# A Nanobody on a Helical, Leucine-Rich Surface

The target is a DUF7079 domain-containing protein from Cytophagales. The surface covered by the binder is mostly helical. Leucine, isoleucine and phenylalanine side chains form a greasy centre, a tryptophan and a tyrosine stand at one side, and polar and charged residues lie around the edge. The binder is a nanobody, a single antibody domain that reaches its target through three loops, CDR1 to CDR3, and here through part of its framework too.

Target sequence: MKEIVDIEARKPIWLALSDFYLDTELHESCFRHLALKILESPYSFEKIREIDQYEVFPVLQPNLMSSAGEWAGFDKEWLIHRITESLAKRKWYTKILVENLYPTFKGIGSGNWKSLEEIYWEVKSGH

Starting nanobody sequence: EVQLVESGGGLVQPGGSLRLSCAASGGTFGNDIWGWFRQAPGKEREFVAAILVAYGVTAYADSVKGRFTISADNSKNTAYLQMNSLKPEDTAVYYCAKIYGRGSDDWGQGTLVTVSS

Co-folded model of the target and the binder:
Amino acid sequence: MKEIVDIEARKPIWLALSDFYLDTELHESCFRHLALKILESPYSFEKIREIDQYEVFPVLQPNLMSSAGEWAGFDKEWLIHRITESLAKRKWYTKILVENLYPTFKGIGSGNWKSLEEIYWEVKSGH
Amino acid sequence: EVQLVESGGGLVQPGGSLRLSCAASGGTFGNDIWGWFRQAPGKEREFVAAILVAYGVTAYADSVKGRFTISADNSKNTAYLQMNSLKPEDTAVYYCAKIYGRGSDDWGQGTLVTVSS
Repeated sequence: MKEIVDIEARKPIWLALSDFYLDTELHESCFRHLALKILESPYSFEKIREIDQYEVFPVLQPNLMSSAGEWAGFDKEWLIHRITESLAKRKWYTKILVENLYPTFKGIGSGNWKSLEEIYWEVKSGH
Repeated sequence: EVQLVESGGGLVQPGGSLRLSCAASGGTFGNDIWGWFRQAPGKEREFVAAILVAYGVTAYADSVKGRFTISADNSKNTAYLQMNSLKPEDTAVYYCAKIYGRGSDDWGQGTLVTVSS
């Protein structure tokens, strides 16, 4: 059964998660900004990981390893369009491929997620 | 638009080897997720192997782990499935799939692998 996706609630999350796919080191202020966006959203941290796995990763992982050089940030309209189009055209095999590959991919990029998680719980506990 | 063409199937004896190829043509190419699936007669299509090309990350169904190897050559926009120690239960039509970040329907015609003495 497909989840009904609230696009307006998803947009800030998609934009914030896209920073993890830039070929640059992220600063604490970036993680703090992302943590605040998550807290403003209706989503749990666990749901944020699922949104990354099923909605952002399939669209943006090719750009992380692109030879196009450093990315300053993804264009907002392009990003939203690509993710929305991907979700609308998603096939049964997409989920299977993602579920089999993402656990290993997640380990490769785990530093950013560790930093985000630590700051998220710090900010949440101060609220 | 991207088309996928599988090749390399055939008849092989148990214990034998085959190498399947999947060539993509058309569209914009890049580092992508490739997969192989198979469908035996009267059964549903099942996952065989996947690769995330940029990181060389691979995954396999338990039934083929240790016997099959997925690989890709970005310069040729081609994925491969090396199948060793083949068993009669590997008999199926093999399909490749590719994710472009759009969720497109990129199934090919498939290539038949028959493992029989």

Numbers run sequentially along each chain as shown, not by an antibody numbering scheme. The greasy centre comprises target residues F57, I96, L97, L101, F105 and I108. Target W92 and Y93 form the aromatic side, and target Q61, P62, N63 and L64 lead into a loop. In the starting complex, binder I33 (CDR1) and L52 (CDR2) fill the centre, while framework residues F37, R45, F47 and W107 cover the aromatic side and its surroundings. Every structure and every verdict below is computed; nothing has been measured.

Each round changes the best design so far, called the parent sequence.

## The tail of CDR3

The first round tests S104→D, near the end of CDR3. The mutation is predicted to be harmless, with no clear gain, so the parent sequence stays as it is. Binder S104 only brushes target K91 and Y93. In its place, D104 forms a salt bridge with target K89 but also comes near target E85, which carries the same negative charge. The attraction and the repulsion may roughly cancel.

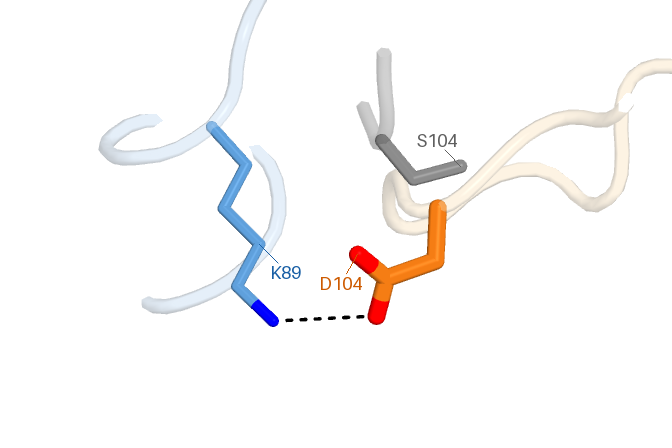
S104→D, with the old side chain in gray, the new one in orange and target K89 in blue. Only one of the repeated predictions is pictured each time, with dashes for its possible hydrogen bonds; the text follows the consensus of the predictions, so the two can differ.

Next door, D105→Q is also predicted to be neutral, and it is not carried forward. Binder D105 makes only slight contact with target K91 and Y93. With glutamine there, the residue hydrogen-bonds to target Y93, but through its backbone rather than its new side chain. The exchange removes a negative charge without giving the side chain a clear role, which may be why little changes.

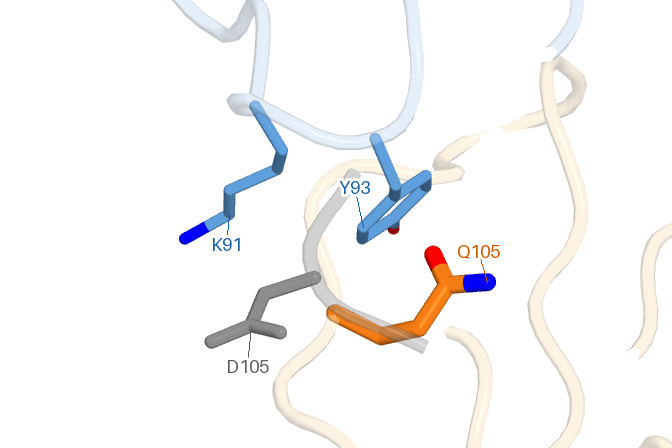
D105→Q beside target K91 and Y93.

## CDR1 beside the proline

Binder position 32 lies in CDR1, close to target P62. The mutation D32→P is predicted to be helpful, and it enters the parent sequence. The direct contacts hardly account for this: D32 lightly meets target Q61 and P62, and P32 lightly meets P62 alone. Elsewhere, binder Y55 now reaches target Q61 and binder A59 reaches target L101, while some contacts around target Y93, T94 and I96 shift. One plausible inference is that an aspartate here carries a charge with no partner on the target, and proline removes it.

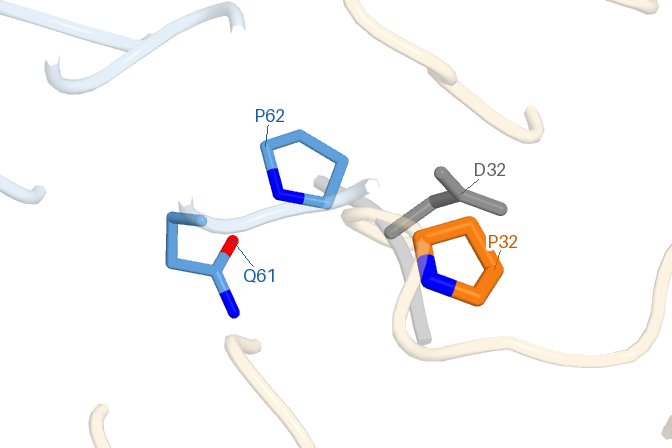
D32→P, with target Q61 and P62.

Earlier in the same loop, F29→S leaves predicted affinity essentially unchanged, and the parent sequence keeps its phenylalanine. Neither side chain has a steady contact with the target. Swapping a large aromatic for a small polar group therefore has little to act on at the interface.

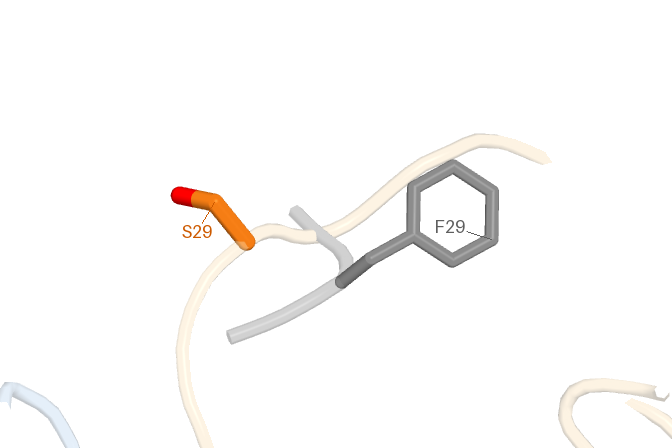
F29→S, where no target residue is close enough to be drawn.

## CDR2 over the greasy centre, with CDR1 alongside

Binder L52 sits in CDR2 and packs against target F57, Q61, L101 and F105. The mutation L52→G is predicted to be harmful, and leucine stays. Glycine has no side chain to offer, and only slight contact with target Q61 and L101 remains. Binder I33 gains contact with target F57 and Q61, yet this does not make up the difference. The likely reason is the loss of greasy surface at the centre.

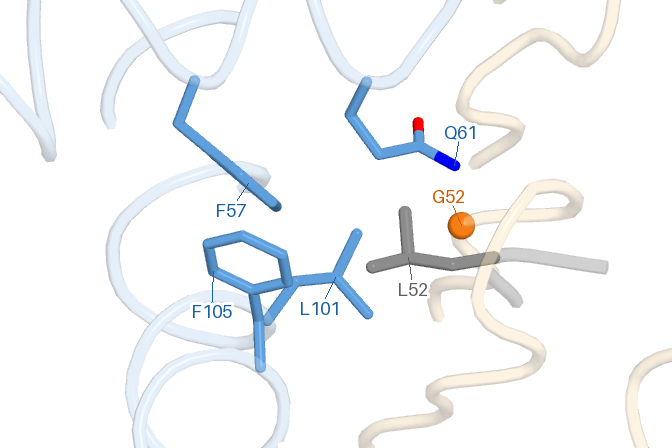
L52→G, with target F57, Q61, L101 and F105.

Three residues along, binder Y55 lies across target Q61, L64, F105 and I108. For Y55→N, predicted affinity is lower, and the mutation is dropped. Asparagine gives up all four of those contacts and rests on target M65 instead. Binder N31 gains a backbone hydrogen bond to target Q61, but binder Y100 and D105 lose their hydrogen bonds to target N63 and Y93. A small polar side chain probably cannot replace the broad aromatic ring over this mostly greasy patch.

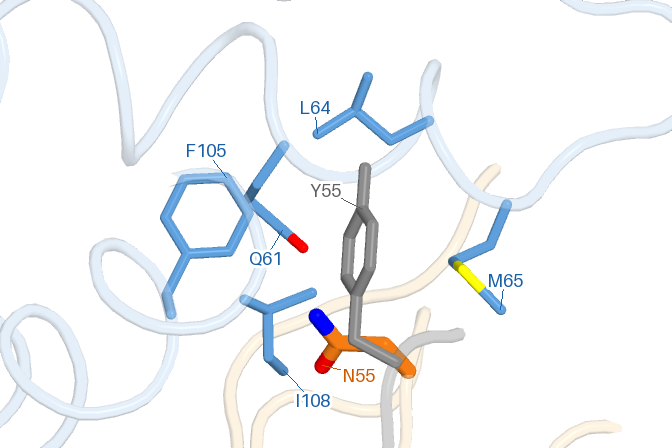
Y55→N, with target Q61, L64, M65, F105 and I108.

Binder N31, in CDR1, faces the same end of the target. Here N31→F is predicted to make no real difference, so asparagine remains. In the parent sequence, N31 shares a backbone-to-backbone hydrogen bond with target P62. Phenylalanine loses that bond but packs against target L64 and M65. The new greasy contact may simply pay for the lost bond.

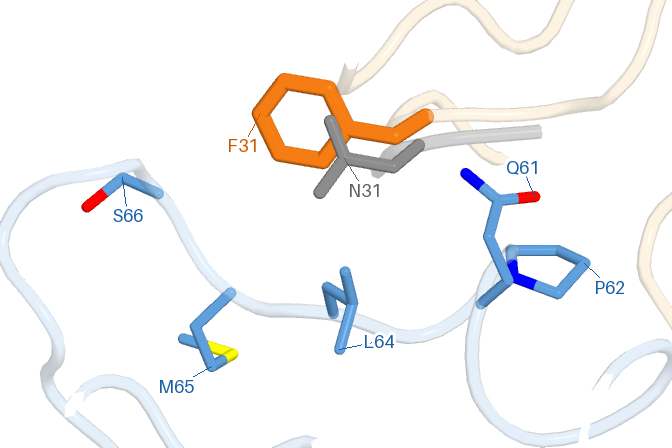
N31→F, with target Q61, P62, L64, M65 and S66.

Position 52 returns with a larger side chain. L52→Y is predicted to be strongly harmful, and the parent sequence is unchanged. The model cannot place the altered binder with any confidence, so there are no reliable new contacts to read. The tyrosine is bulkier than leucine and carries a polar hydroxyl group; either could be a poor match for the space between target F57, Q61, L101 and F105.

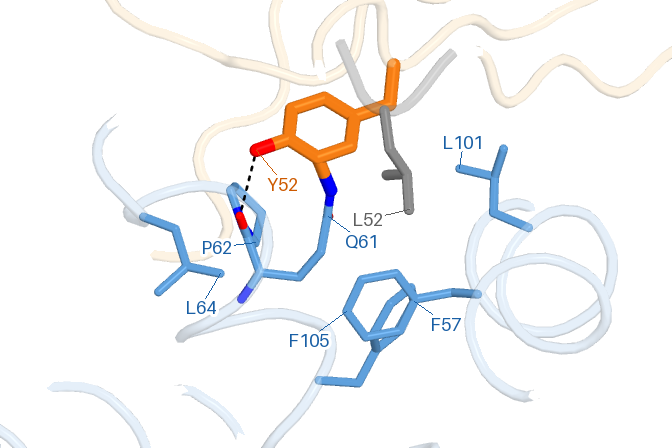
L52→Y, with target F57, Q61, P62, L64, L101 and F105.

The related mutation L52→F keeps the ring but leaves out the hydroxyl. Predicted affinity is again much lower, and leucine is retained. Once more the model settles on no dependable arrangement. Because phenylalanine is fully greasy, polarity alone cannot explain the pair of results; the size of the ring is the likelier common cause, though without a reliable pose this remains an inference.

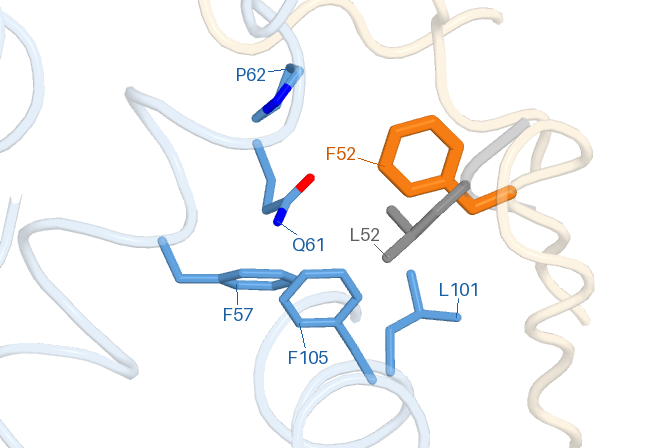
L52→F, with target F57, Q61, P62, L101 and F105.

Farther along CDR2, V57→I adds a single carbon to a side chain that packs on target T104 and I108. The mutation is predicted to be harmless, but with no advantage it is not adopted. Isoleucine keeps both contacts and adds target F105, while binder Y55 loses its contact with target Q61. The two side chains are so alike in shape and greasiness that a similar result is unsurprising.

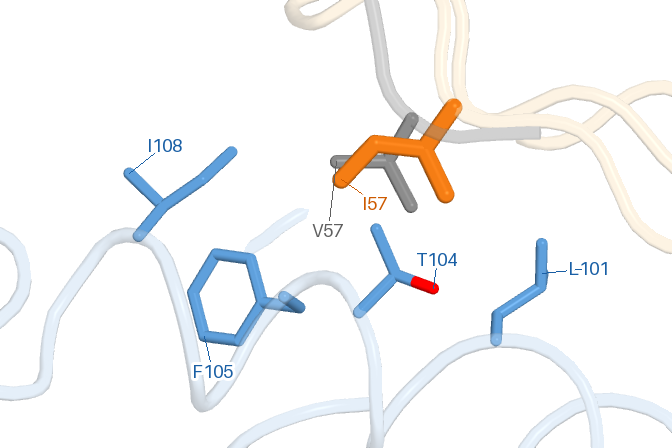
V57→I, with target L101, T104, F105 and I108.

## The CDR3 bend and the edge of CDR2

Binder G101 lies in CDR3, lightly touching target P58, V59, P62 and S86. The mutation G101→Q is predicted to be harmful, and glycine is kept. The longer side chain finds only faint contact with target V59 and R82. At the same time, the hydrogen bonds from binder Y100 to target N63 and from binder D105 to target Y93 disappear, although binder I33, F37 and A97 each gain a contact. Glutamine's extra bulk may disturb the loop without earning a firm contact of its own.

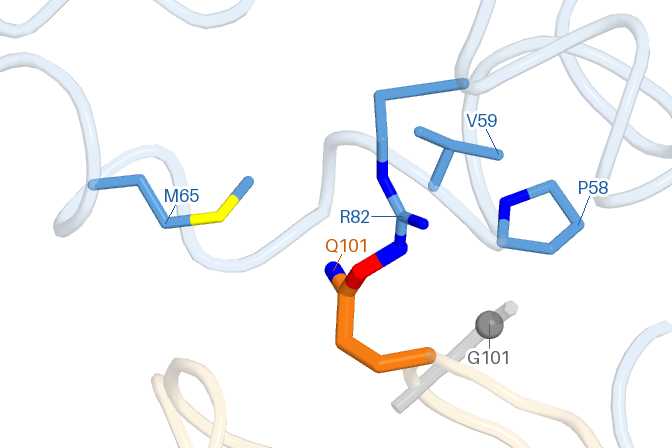
G101→Q, with target P58, V59, M65 and R82.

At the edge of CDR2, binder A59 packs on target N100 and L101. A59→S is predicted to leave affinity about where it was, and alanine stays. Serine hydrogen-bonds to both the backbone and the side chain of target N100, but its packing on target L101 is gone, as is the hydrogen bond from binder D105 to target Y93. New polar contacts and lost ones seem to balance.

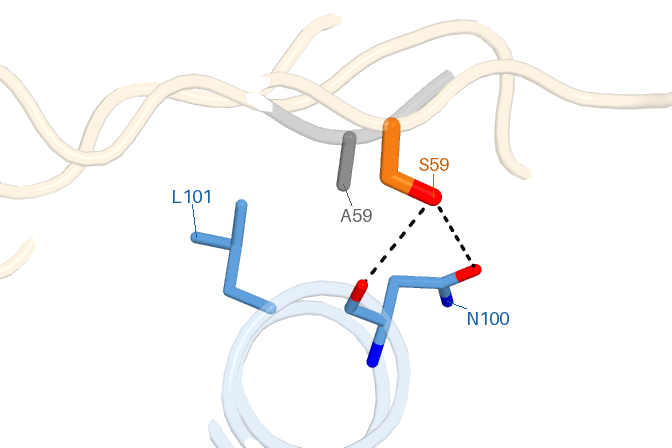
A59→S, with target N100 and L101.

Back in CDR3, binder Y100 hydrogen-bonds to target N63 through its backbone, and its large side chain has no firm contact listed. The mutation Y100→D is predicted to be helpful, and it joins D32→P in the parent sequence. The new aspartate only skims target P62 and N63, and the backbone bond is lost. Binder I33 gains target F57, F37 gains target I96, and A97 gains target Y93, while Y55, A59 and I99 each lose a contact. The exchange is mixed and does not clearly explain the gain; a smaller, polar side chain may simply suit this edge better than an exposed aromatic ring.

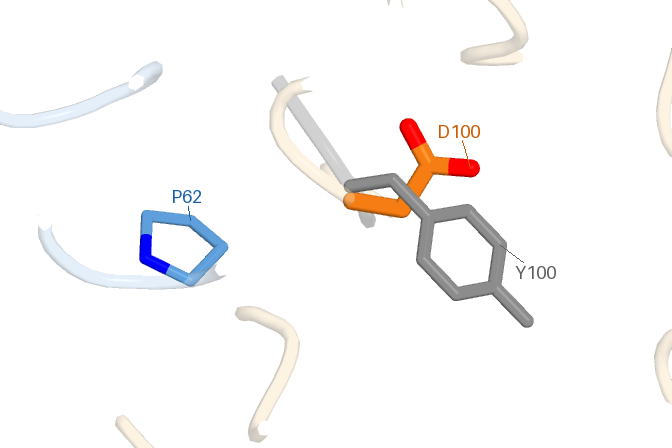
Y100→D, with target P62.

## Both ends of the CDR1 contact

With D100 in place, P32→D restores the original aspartate in CDR1. Predicted affinity is lower, so proline remains. Aspartate lightly touches target Q61 and P62, and binder I33 gains contact with Q61. Against that, binder N31 loses its backbone-to-backbone bond with target P62, and G101 loses its backbone hydrogen bond to target N63. As before, an unpartnered charge is a reasonable suspect, and proline is now favoured over aspartate with either residue at position 100.

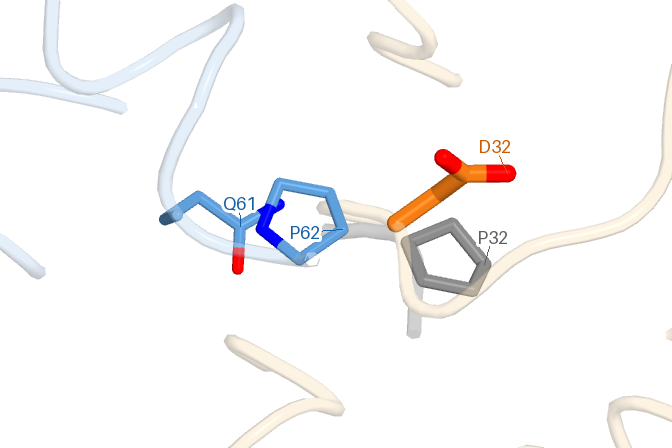
P32→D, with target Q61 and P62.

Binder G35, at the far end of CDR1, lies close to target L97. The mutation G35→T is predicted to be strongly harmful, and glycine stays. Threonine does pack on target L97, but binder F37 loses that same leucine, I33 loses target F57, and A97 loses target Y93. The added bulk probably pushes neighbouring contacts out of place, costing more than it brings.

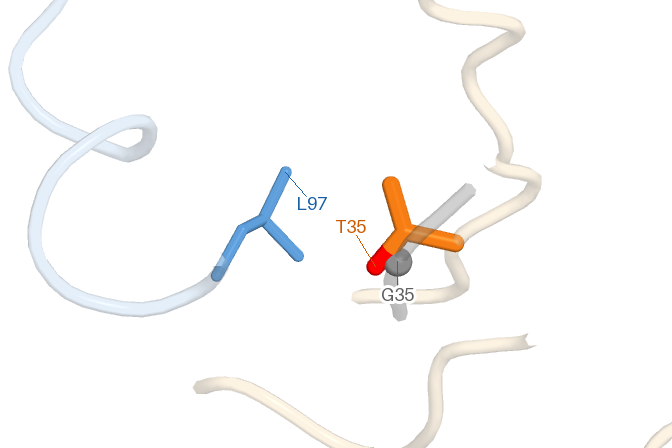
G35→T, with target L97.

The best design is the starting nanobody with D32→P and Y100→D, and its predicted affinity is far higher than that of the start. The model is moderately confident in its interface.

Final nanobody sequence: EVQLVESGGGLVQPGGSLRLSCAASGGTFGNPIWGWFRQAPGKEREFVAAILVAYGVTAYADSVKGRFTISADNSKNTAYLQMNSLKPEDTAVYYCAKIDGRGSDDWGQGTLVTVSS

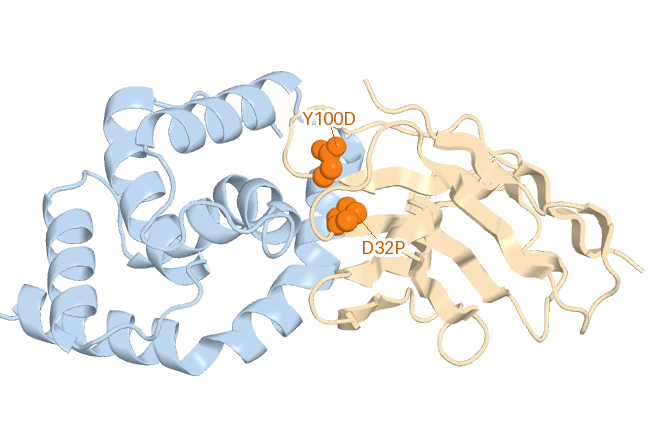
The whole final complex, with the target in pale blue, the binder in pale orange and the side chains of P32 and D100 as orange spheres.

## What this target wants from a binder

The predictions favor a greasy core of well-fitted size. At binder position 52, leucine suits the space among target F57, Q61, L101 and F105: glycine leaves too little, and tyrosine and phenylalanine are probably too large. Position 55 favors a broad tyrosine over a small asparagine, while position 57 accepts either valine or isoleucine against target T104 and I108. Binder I33, F37, F47 and W107 also cover the greasy and aromatic surface in the final model, but no round changes them, so their individual importance is untested.

Small residues matter where space looks tight. The predictions favor glycine at positions 35 and 101, and a new contact made by a bulkier side chain there does not guarantee a gain.

Around target P62, proline is favored over aspartate at position 32, yet aspartate is favored over tyrosine at position 100. The lesson is therefore not to avoid all negative charge in this region, but to judge each position separately; the contacts leave both preferences only partly explained. Positions 29, 31, 59, 104 and 105 tolerate the single changes tried, which makes them places for cautious variation rather than proven sources of affinity.